# Mutating a minibinder against Pcc1

The target is the KEOPS complex subunit Pcc1 from Halobacteriales.

Target sequence: MPANETVLEFEYNDDATAALVAESVRPEVGEIASDRSTTSLRCDGATVVVTVAADDRIALRAGANTWLRLVAVAERTRGLVSGS

Starting binder sequence: QTLRFPPNGPSTEERLQAGRELFGGPPPENVERLAEIIRRERAGFFEALAELGAPEEDIEALRRLIAEAAADNGENPYLPSDEFFEALLELAQQ

Modelled complex:
Amino acid sequence: MPANETVLEFEYNDDATAALVAESVRPEVGEIASDRSTTSLRCDGATVVVTVAADDRIALRAGANTWLRLVAVAERTRGLVSGS
Amino acid sequence: QTLRFPPNGPSTEERLQAGRELFGGPPPENVERLAEIIRRERAGFFEALAELGAPEEDIEALRRLIAEAAADNGENPYLPSDEFFEALLELAQQ
Repeated sequence: MPANETVLEFEYNDDATAALVAESVRPEVGEIASDRSTTSLRCDGATVVVTVAADDRIALRAGANTWLRLVAVAERTRGLVSGS
Repeated sequence: QTLRFPPNGPSTEERLQAGRELFGGPPPENVERLAEIIRRERAGFFEALAELGAPEEDIEALRRLIAEAAADNGENPYLPSDEFFEALLELAQQ
């Protein structure tokens, strides 16, 4: 296991919402991985869990910041047209 | 280390700022170029959002956020996959 690891936990109000967010960002899991970092994604009930593991702090920073933004994209997208 | 974001907690911008403070790094480069590429290469996605009733200013903010995510991938920016945009469009309809 790489020495640098960060876990990002995104809590939602219900399991269905968490599943929708997780499914929307899943296509990017293999796309962002670099030679020096890996990402895993799981949905644990109402929590989306993204784990970024990297060999150094630069790679960890890149992965963590990117995933924060990707999840933010999904969250904002869900709110764009939802009125009900 | 674990960062936990509760459902009624800080805004998206506050979470992004917390990430910058914890992990550091300069603002991403090439965001404007990537935003233009995304607008052009994924025009159908943004048009579909407009047809669903999303305000133009919100669509523009989303485009920029996607470009920021793509640019903030360390030293090499990337364009999110077609599958990602397809999943986002499905999500918008939920």

Binding has not been measured, and every structure and outcome here is a computed prediction.

## The binder's strand, loops and helical face

What does G74P do in the binder loop after helix 3?

It is predicted to be neutral, so the starting binder remains the working design. Gly74 only grazes target Ala62, and Pro74 has no lasting contact. Binder Asp72 loses its backbone hydrogen bond to target Thr66, apparently at little cost.

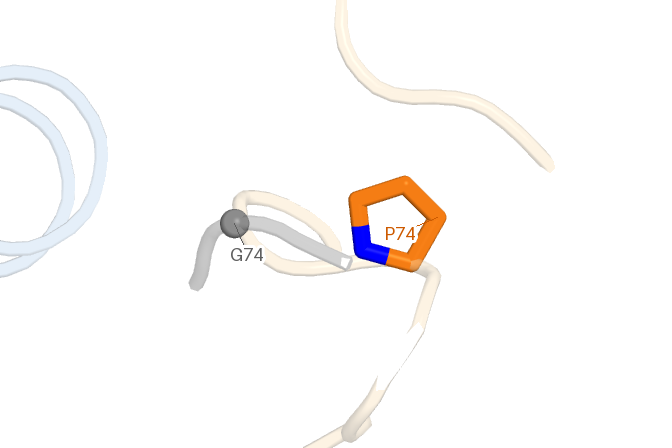
G74P, with the old binder laid onto the new pose and no target residue near enough to draw; close-ups show old side chains gray, new ones orange and target residues blue. Dashes in these pictures mark polar contacts in a single prediction; only those that persist from model to model count as bonds in the text.

How does L3M/D72E/S81V, spanning the strand, helix 3 and a loop, fare?

It is computed to be strongly unfavorable and is dropped. In the working design, binder Leu3 pairs its backbone with target Val7 and Glu9, binder Asp72 forms a salt bridge with target Arg69, and binder Ser81 hydrogen-bonds to target Glu28. Valine lacks serine's hydroxyl, a plausible liability, but the variant cannot be placed reliably and no mutation can be singled out.

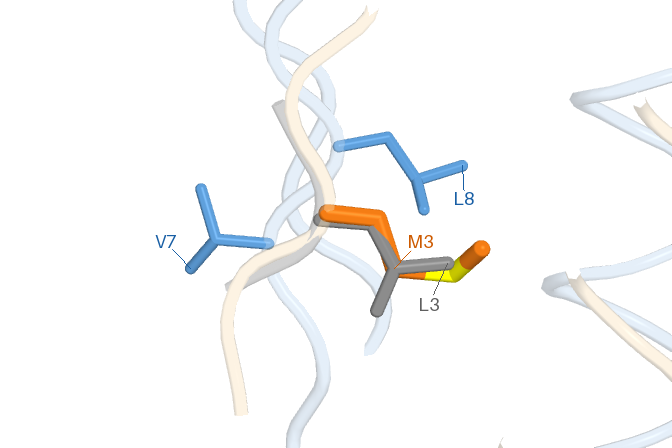
L3M beside target Val7 and Leu8.

What follows from T2M/P80Y/L91E, in the strand, a loop and helix 4?

This variant is expected to reduce affinity sharply and is discarded. Binder Thr2 originally rests on target Val7 and Glu9, while binder Pro80 hardly reaches target Glu28. Binder Leu91 sits against target Leu20, Ser24, Ala74 and Arg78. A carboxylate may suit that partly nonpolar patch poorly, although there is no dependable complex to confirm this.

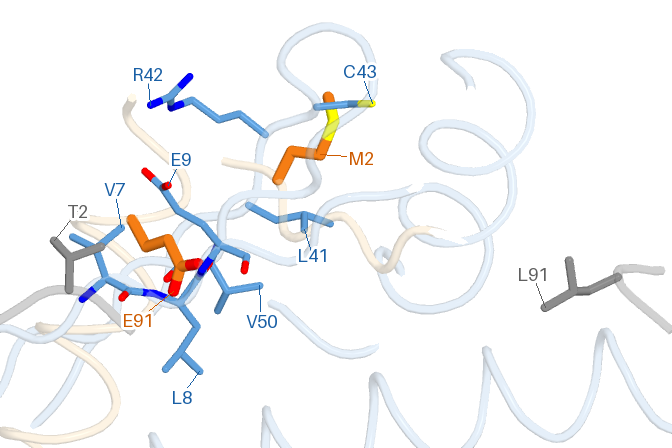
L91E and T2M, laid onto the earlier pose, with target residues including Val7, Leu8, Glu9 and Leu41.

What is the effect of Q1Y/A54I/F84L, in the strand, a loop and helix 4?

It is predicted to be deleterious and is not kept. Tyr1 preserves the strand pairing, and Ile54 still meets target Leu80. Binder Phe84, however, spans target Ser24, Val25, Glu28, Leu70 and Val73, whereas Leu84 reaches only Glu28. Binder Leu49 and Leu52 also leave target Leu80 and Val81. Either the missing ring or the added bulk at position 54 could be responsible.

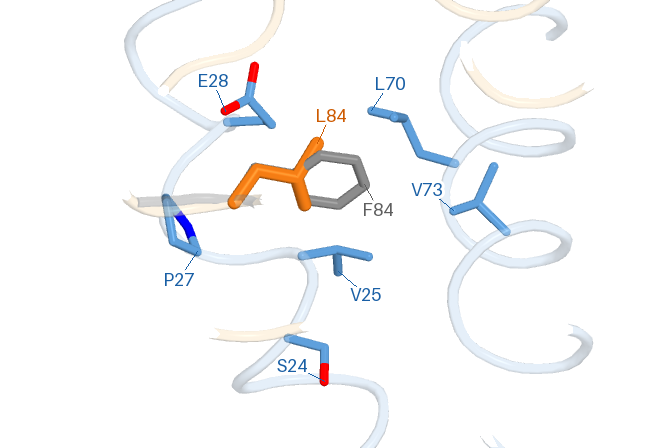
F84L among target Ser24, Val25, Pro27, Glu28, Leu70 and Val73.

What happens with L16Y/F23M/A54L, in helix 1 and a loop?

The combination is computed to be unfavorable, and the working design stands. Tyr16 gains a hydrogen bond to target Arg69 but gives up leucine's packing against target Leu68. Met23 trades target Thr6 for Leu60. Leu54 keeps target Leu80, yet binder Leu49 and Leu52 again lose their contacts. Both variants that enlarge Ala54 share this loss, which suggests crowding without proving it.

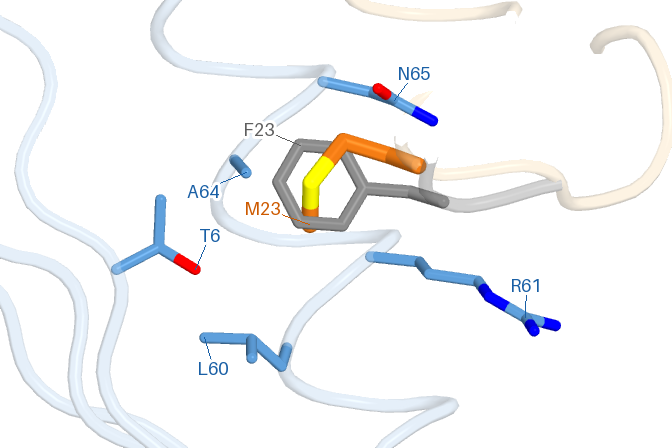
F23M with target Thr6, Leu60, Arg61, Ala64 and Asn65.

## The strand and the ends of helices 3 and 4

How does the binder respond to P6R/D72A/A92W?

The predicted effect is neutral, and nothing is carried forward. Arg6, like proline, only skims target Glu11. Ala72 exchanges aspartate's salt bridge with target Arg69 for packing against target Asn65. Trp92 reaches much further than alanine, lying against target Leu20, Val21, Arg78 and Val81. Binder Leu16, Phe23 and Glu68 lose some packing, so gains and losses may cancel.

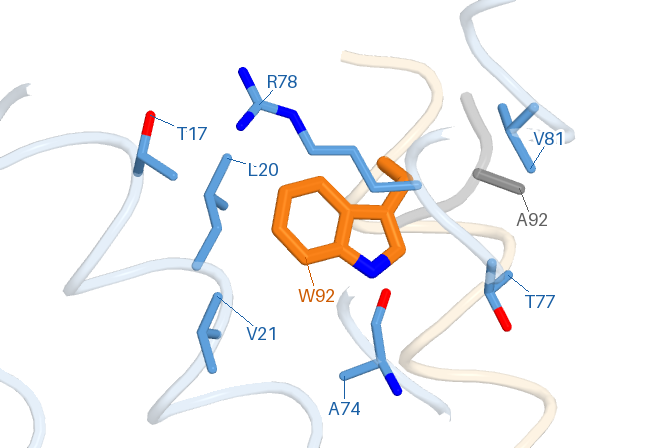
A92W with target residues including Leu20, Val21, Ala74, Arg78 and Val81.

What about Q1F/S81H, at the strand's tip and just before helix 4?

This pair is predicted to be severely deleterious and is set aside, with no trustworthy bound arrangement. Binder Gln1 pairs with target Glu5 and Val7 through its backbone, which phenylalanine could in principle also do. Suspicion therefore falls more on position 81, where a bulky histidine may fail to reproduce serine's hydrogen bonding to target Glu28.

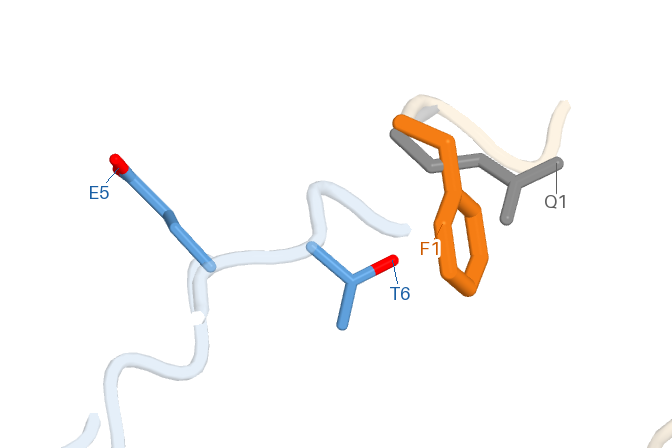
Q1F next to target Glu5 and Thr6.

What does P6L/D72A do?

It is expected to enhance affinity and becomes the working design. Leu6 packs against target Glu11, which proline scarcely reaches, and restores a backbone NH that may suit a strand. Ala72 again meets target Asn65, so the aspartate's salt bridge appears dispensable. Binder Phe23 also gains target Leu68. Since D72A occurs in the neutral P6R/D72A/A92W too, the difference lies in Leu6, the retained Ala92, or both.

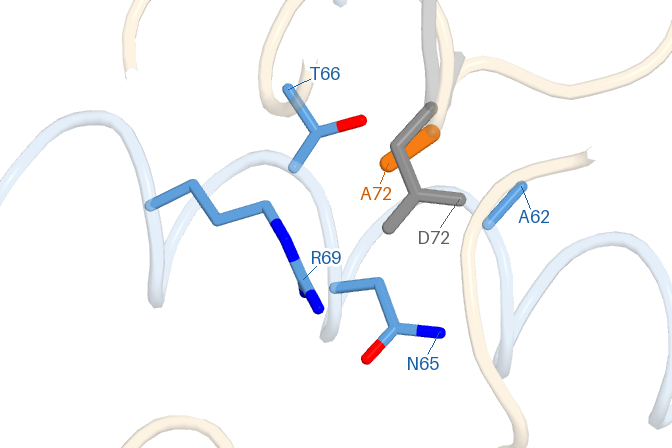
D72A with target Ala62, Asn65, Thr66 and Arg69.

Where does P7M/A61D/S81Y, in the strand, helix 3 and a loop, lead?

It is computed to be highly unfavorable and is rejected. Beforehand, binder Pro7 lies against target Glu11 and Tyr12, and binder Ala61 just brushes target Arg76. The new contacts are too uncertain to read. As in the other variants that replace binder Ser81, disrupted bonding to target Glu28 is a possible cause.

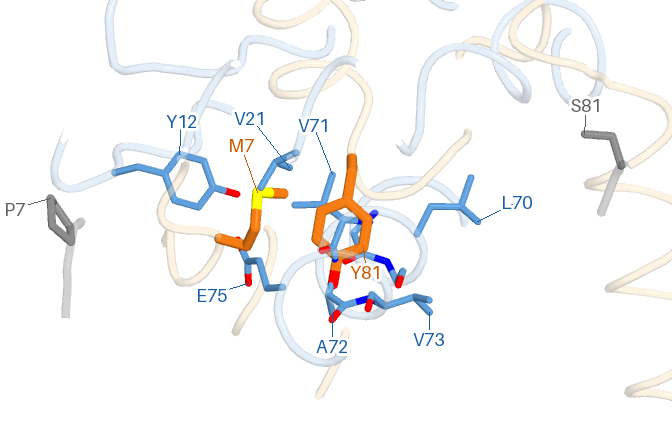
P7M and S81Y, laid onto the earlier pose, with target residues including Tyr12, Val21, Leu68 and Val73.

What does A92T do on its own, at the end of helix 4?

A large reduction in affinity is expected, so alanine stays. In the working design, the backbone of Ala92 hydrogen-bonds to target Gly79, Leu80 and Val81, whereas the variant has no credible placement. Size alone is an unlikely explanation, since tryptophan is tolerated in combination. Threonine branches close to the backbone and may distort this helix end.

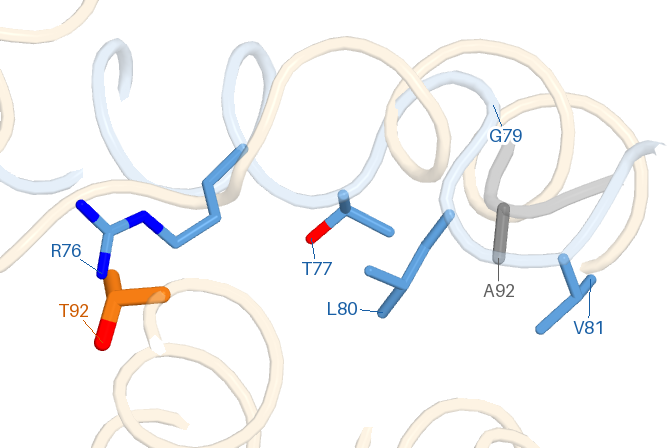
A92T, laid onto the earlier pose, near target Arg76, Thr77, Gly79, Leu80 and Val81.

## The loops and neighboring helices

How do the loop mutations G25S/G74P/N76K fare together?

They are predicted to be beneficial, and all three join the working design. Their own contacts explain little: Ser25 grazes target Arg69 where glycine grazes Asn65, Pro74 has no steady partner, and Lys76 newly skims target Ser34 and Asp35. Nearby, binder Tyr78 gains a hydrogen bond to target Glu28, and binder Asn73 swaps a bond to target Thr66 for packing against Ala62. The benefit may come from loop shape, though G74P alone is neutral in the starting binder.

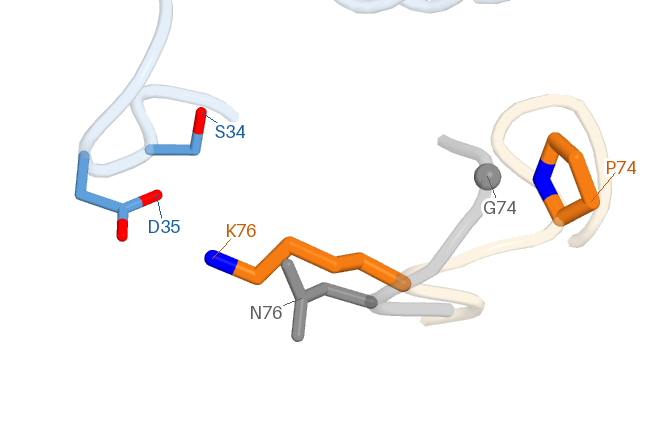
N76K and G74P, with target Ser34 and Asp35.

What comes of L62W/Y78N/L91E, in helices 3 and 4 and the loop between them?

The variant is computed to be very unfavorable and is not retained. It removes binder Leu62 from target Val73, binder Tyr78 from target Glu28 and Ile32, and binder Leu91 from the patch around target Leu20. Without a reliable complex, any of these could matter, though L91E has now appeared in two large predicted losses.

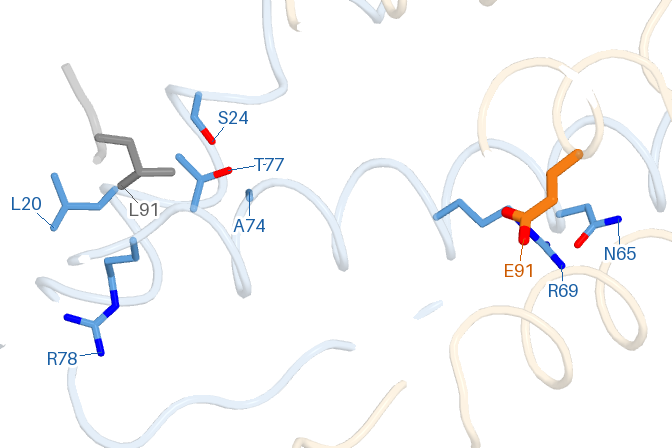
L91E, laid onto the earlier pose, with target residues including Leu20, Ala74, Thr77 and Arg78.

What is the effect of L22Y in helix 1?

Affinity is expected to be essentially unchanged, and leucine stays. Either residue makes only glancing contact with target Arg61, so the added ring and hydroxyl probably have little to engage.

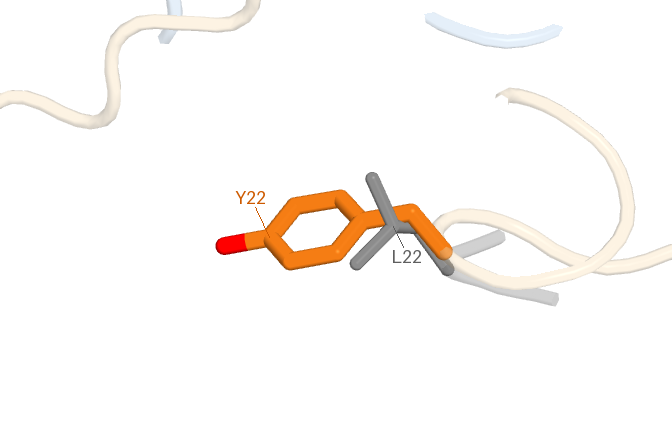
L22Y, with no target residue close enough to draw.

## Helix 4 and the paired strands

How does A92L fare?

It is predicted to be deleterious and is dropped. Ala92 now touches target Thr77 and Val81 only lightly, and Leu92 packs against both. However, binder Leu52 loses target Val81, and binder Thr12 loses a hydrogen bond to target Glu75. Leucine may be gaining its contacts at the expense of more useful ones.

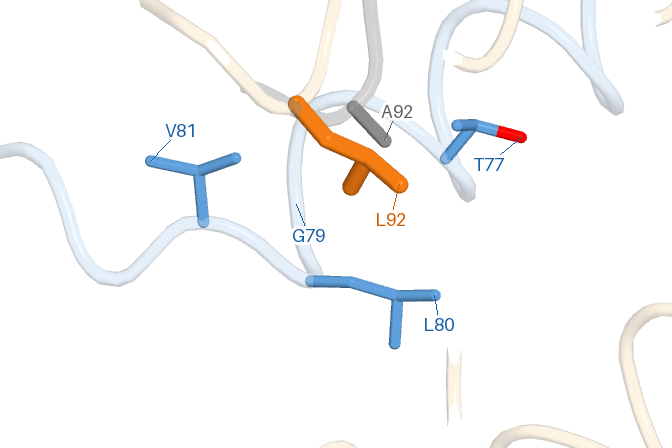
A92L beside target Thr77, Gly79, Leu80 and Val81.

What does L91D do at the adjacent position?

It is expected to reduce affinity greatly, so Leu91 remains. Leucine packs against target Leu20, Ala74, Thr77 and Arg78, while aspartate holds no stable contact. Binder Leu49, Leu88 and Gln94 lose packing too. This single mutation isolates position 91 and supports the inference, consistent with both L91E variants, that the patch needs a hydrophobic side chain despite the nearby arginine.

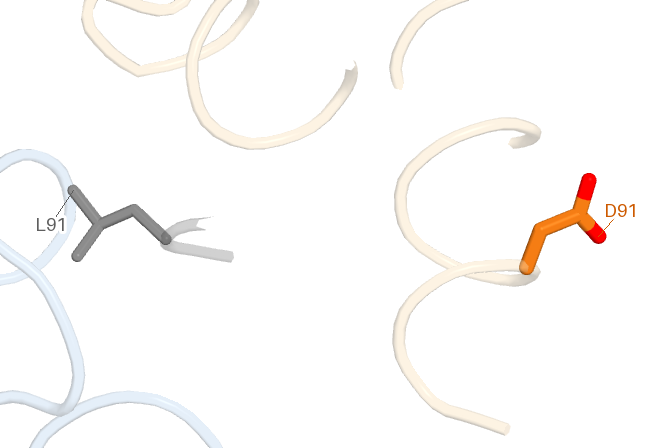
L91D, with the old binder laid onto the new pose and no target residue near enough to draw.

What happens when P7F is made in the strand?

It is computed to be favorable and enters the working design. Pro7 rests on target Glu11 and Tyr12, whereas Phe7 packs against target Leu8, Phe10 and Leu68 and pairs its backbone with target Glu9 and Glu11. The strand's register shifts by two residues: Phe7 takes the former place of binder Phe5, which moves to target Thr6 and Leu8. Phenylalanine probably helps by supplying both a ring for the nonpolar surface and the backbone NH that proline lacks. Binder Arg20 also no longer sits near the like-charged target Arg69.

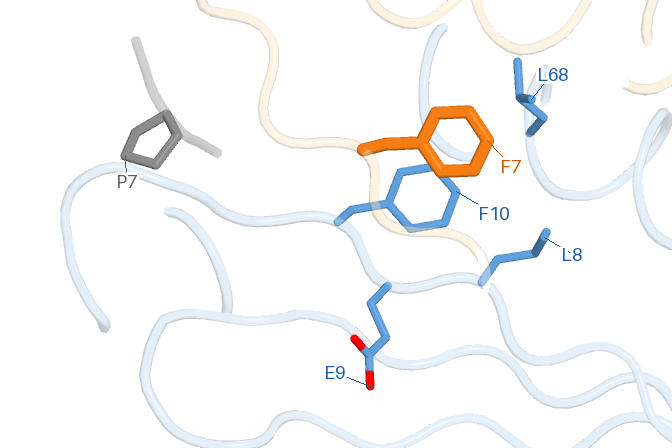
P7F, with the old binder laid onto the new pose, beside target Leu8, Glu9, Phe10 and Leu68.

## The whole interface

The best design carries P6L/P7F/G25S/D72A/G74P/N76K. It is computed to be far more favorable than the start, with a confidently predicted interface.

Final binder sequence: QTLRFLFNGPSTEERLQAGRELFGSPPPENVERLAEIIRRERAGFFEALAELGAPEEDIEALRRLIAEAAAANPEKPYLPSDEFFEALLELAQQ

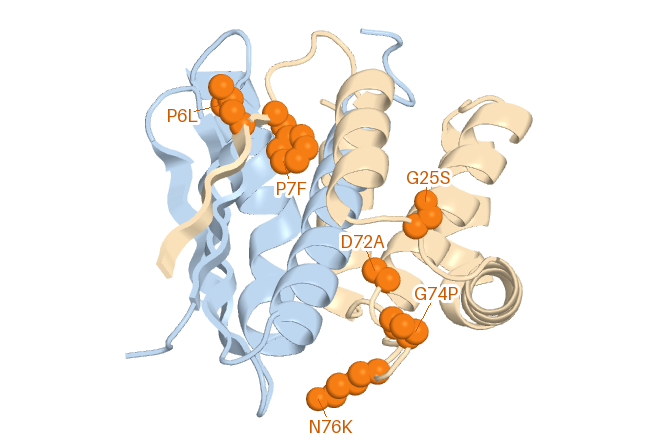
The final complex, with the target pale blue, the binder pale orange and side chains that differ from the start as orange spheres.

The predictions favor a binder strand paired along target Ala3 to Glu11, with aromatic rings at binder positions 5 and 7 and leucine at 6. On the helical face, they favor an aromatic Phe84 between target Val25 and Leu70, and a hydrophobic Leu91 against target Leu20 and Ala74. Binder Leu62, Leu65, Ile66 and Leu88 provide aliphatic cover for target Val73, while binder Leu49 and Leu52 hold target Leu80 and Val81. Target Glu28 is best met by hydrogen-bond donors, here binder Tyr78 and the small Ser81. Alanine suffices at binder position 72.

The predictions argue most directly against an acid at binder position 91, threonine or leucine at 92, and proline at 7. Replacing Ser81, shrinking Phe84 and enlarging Ala54 in the binder also look risky, although that evidence comes only from combined mutations.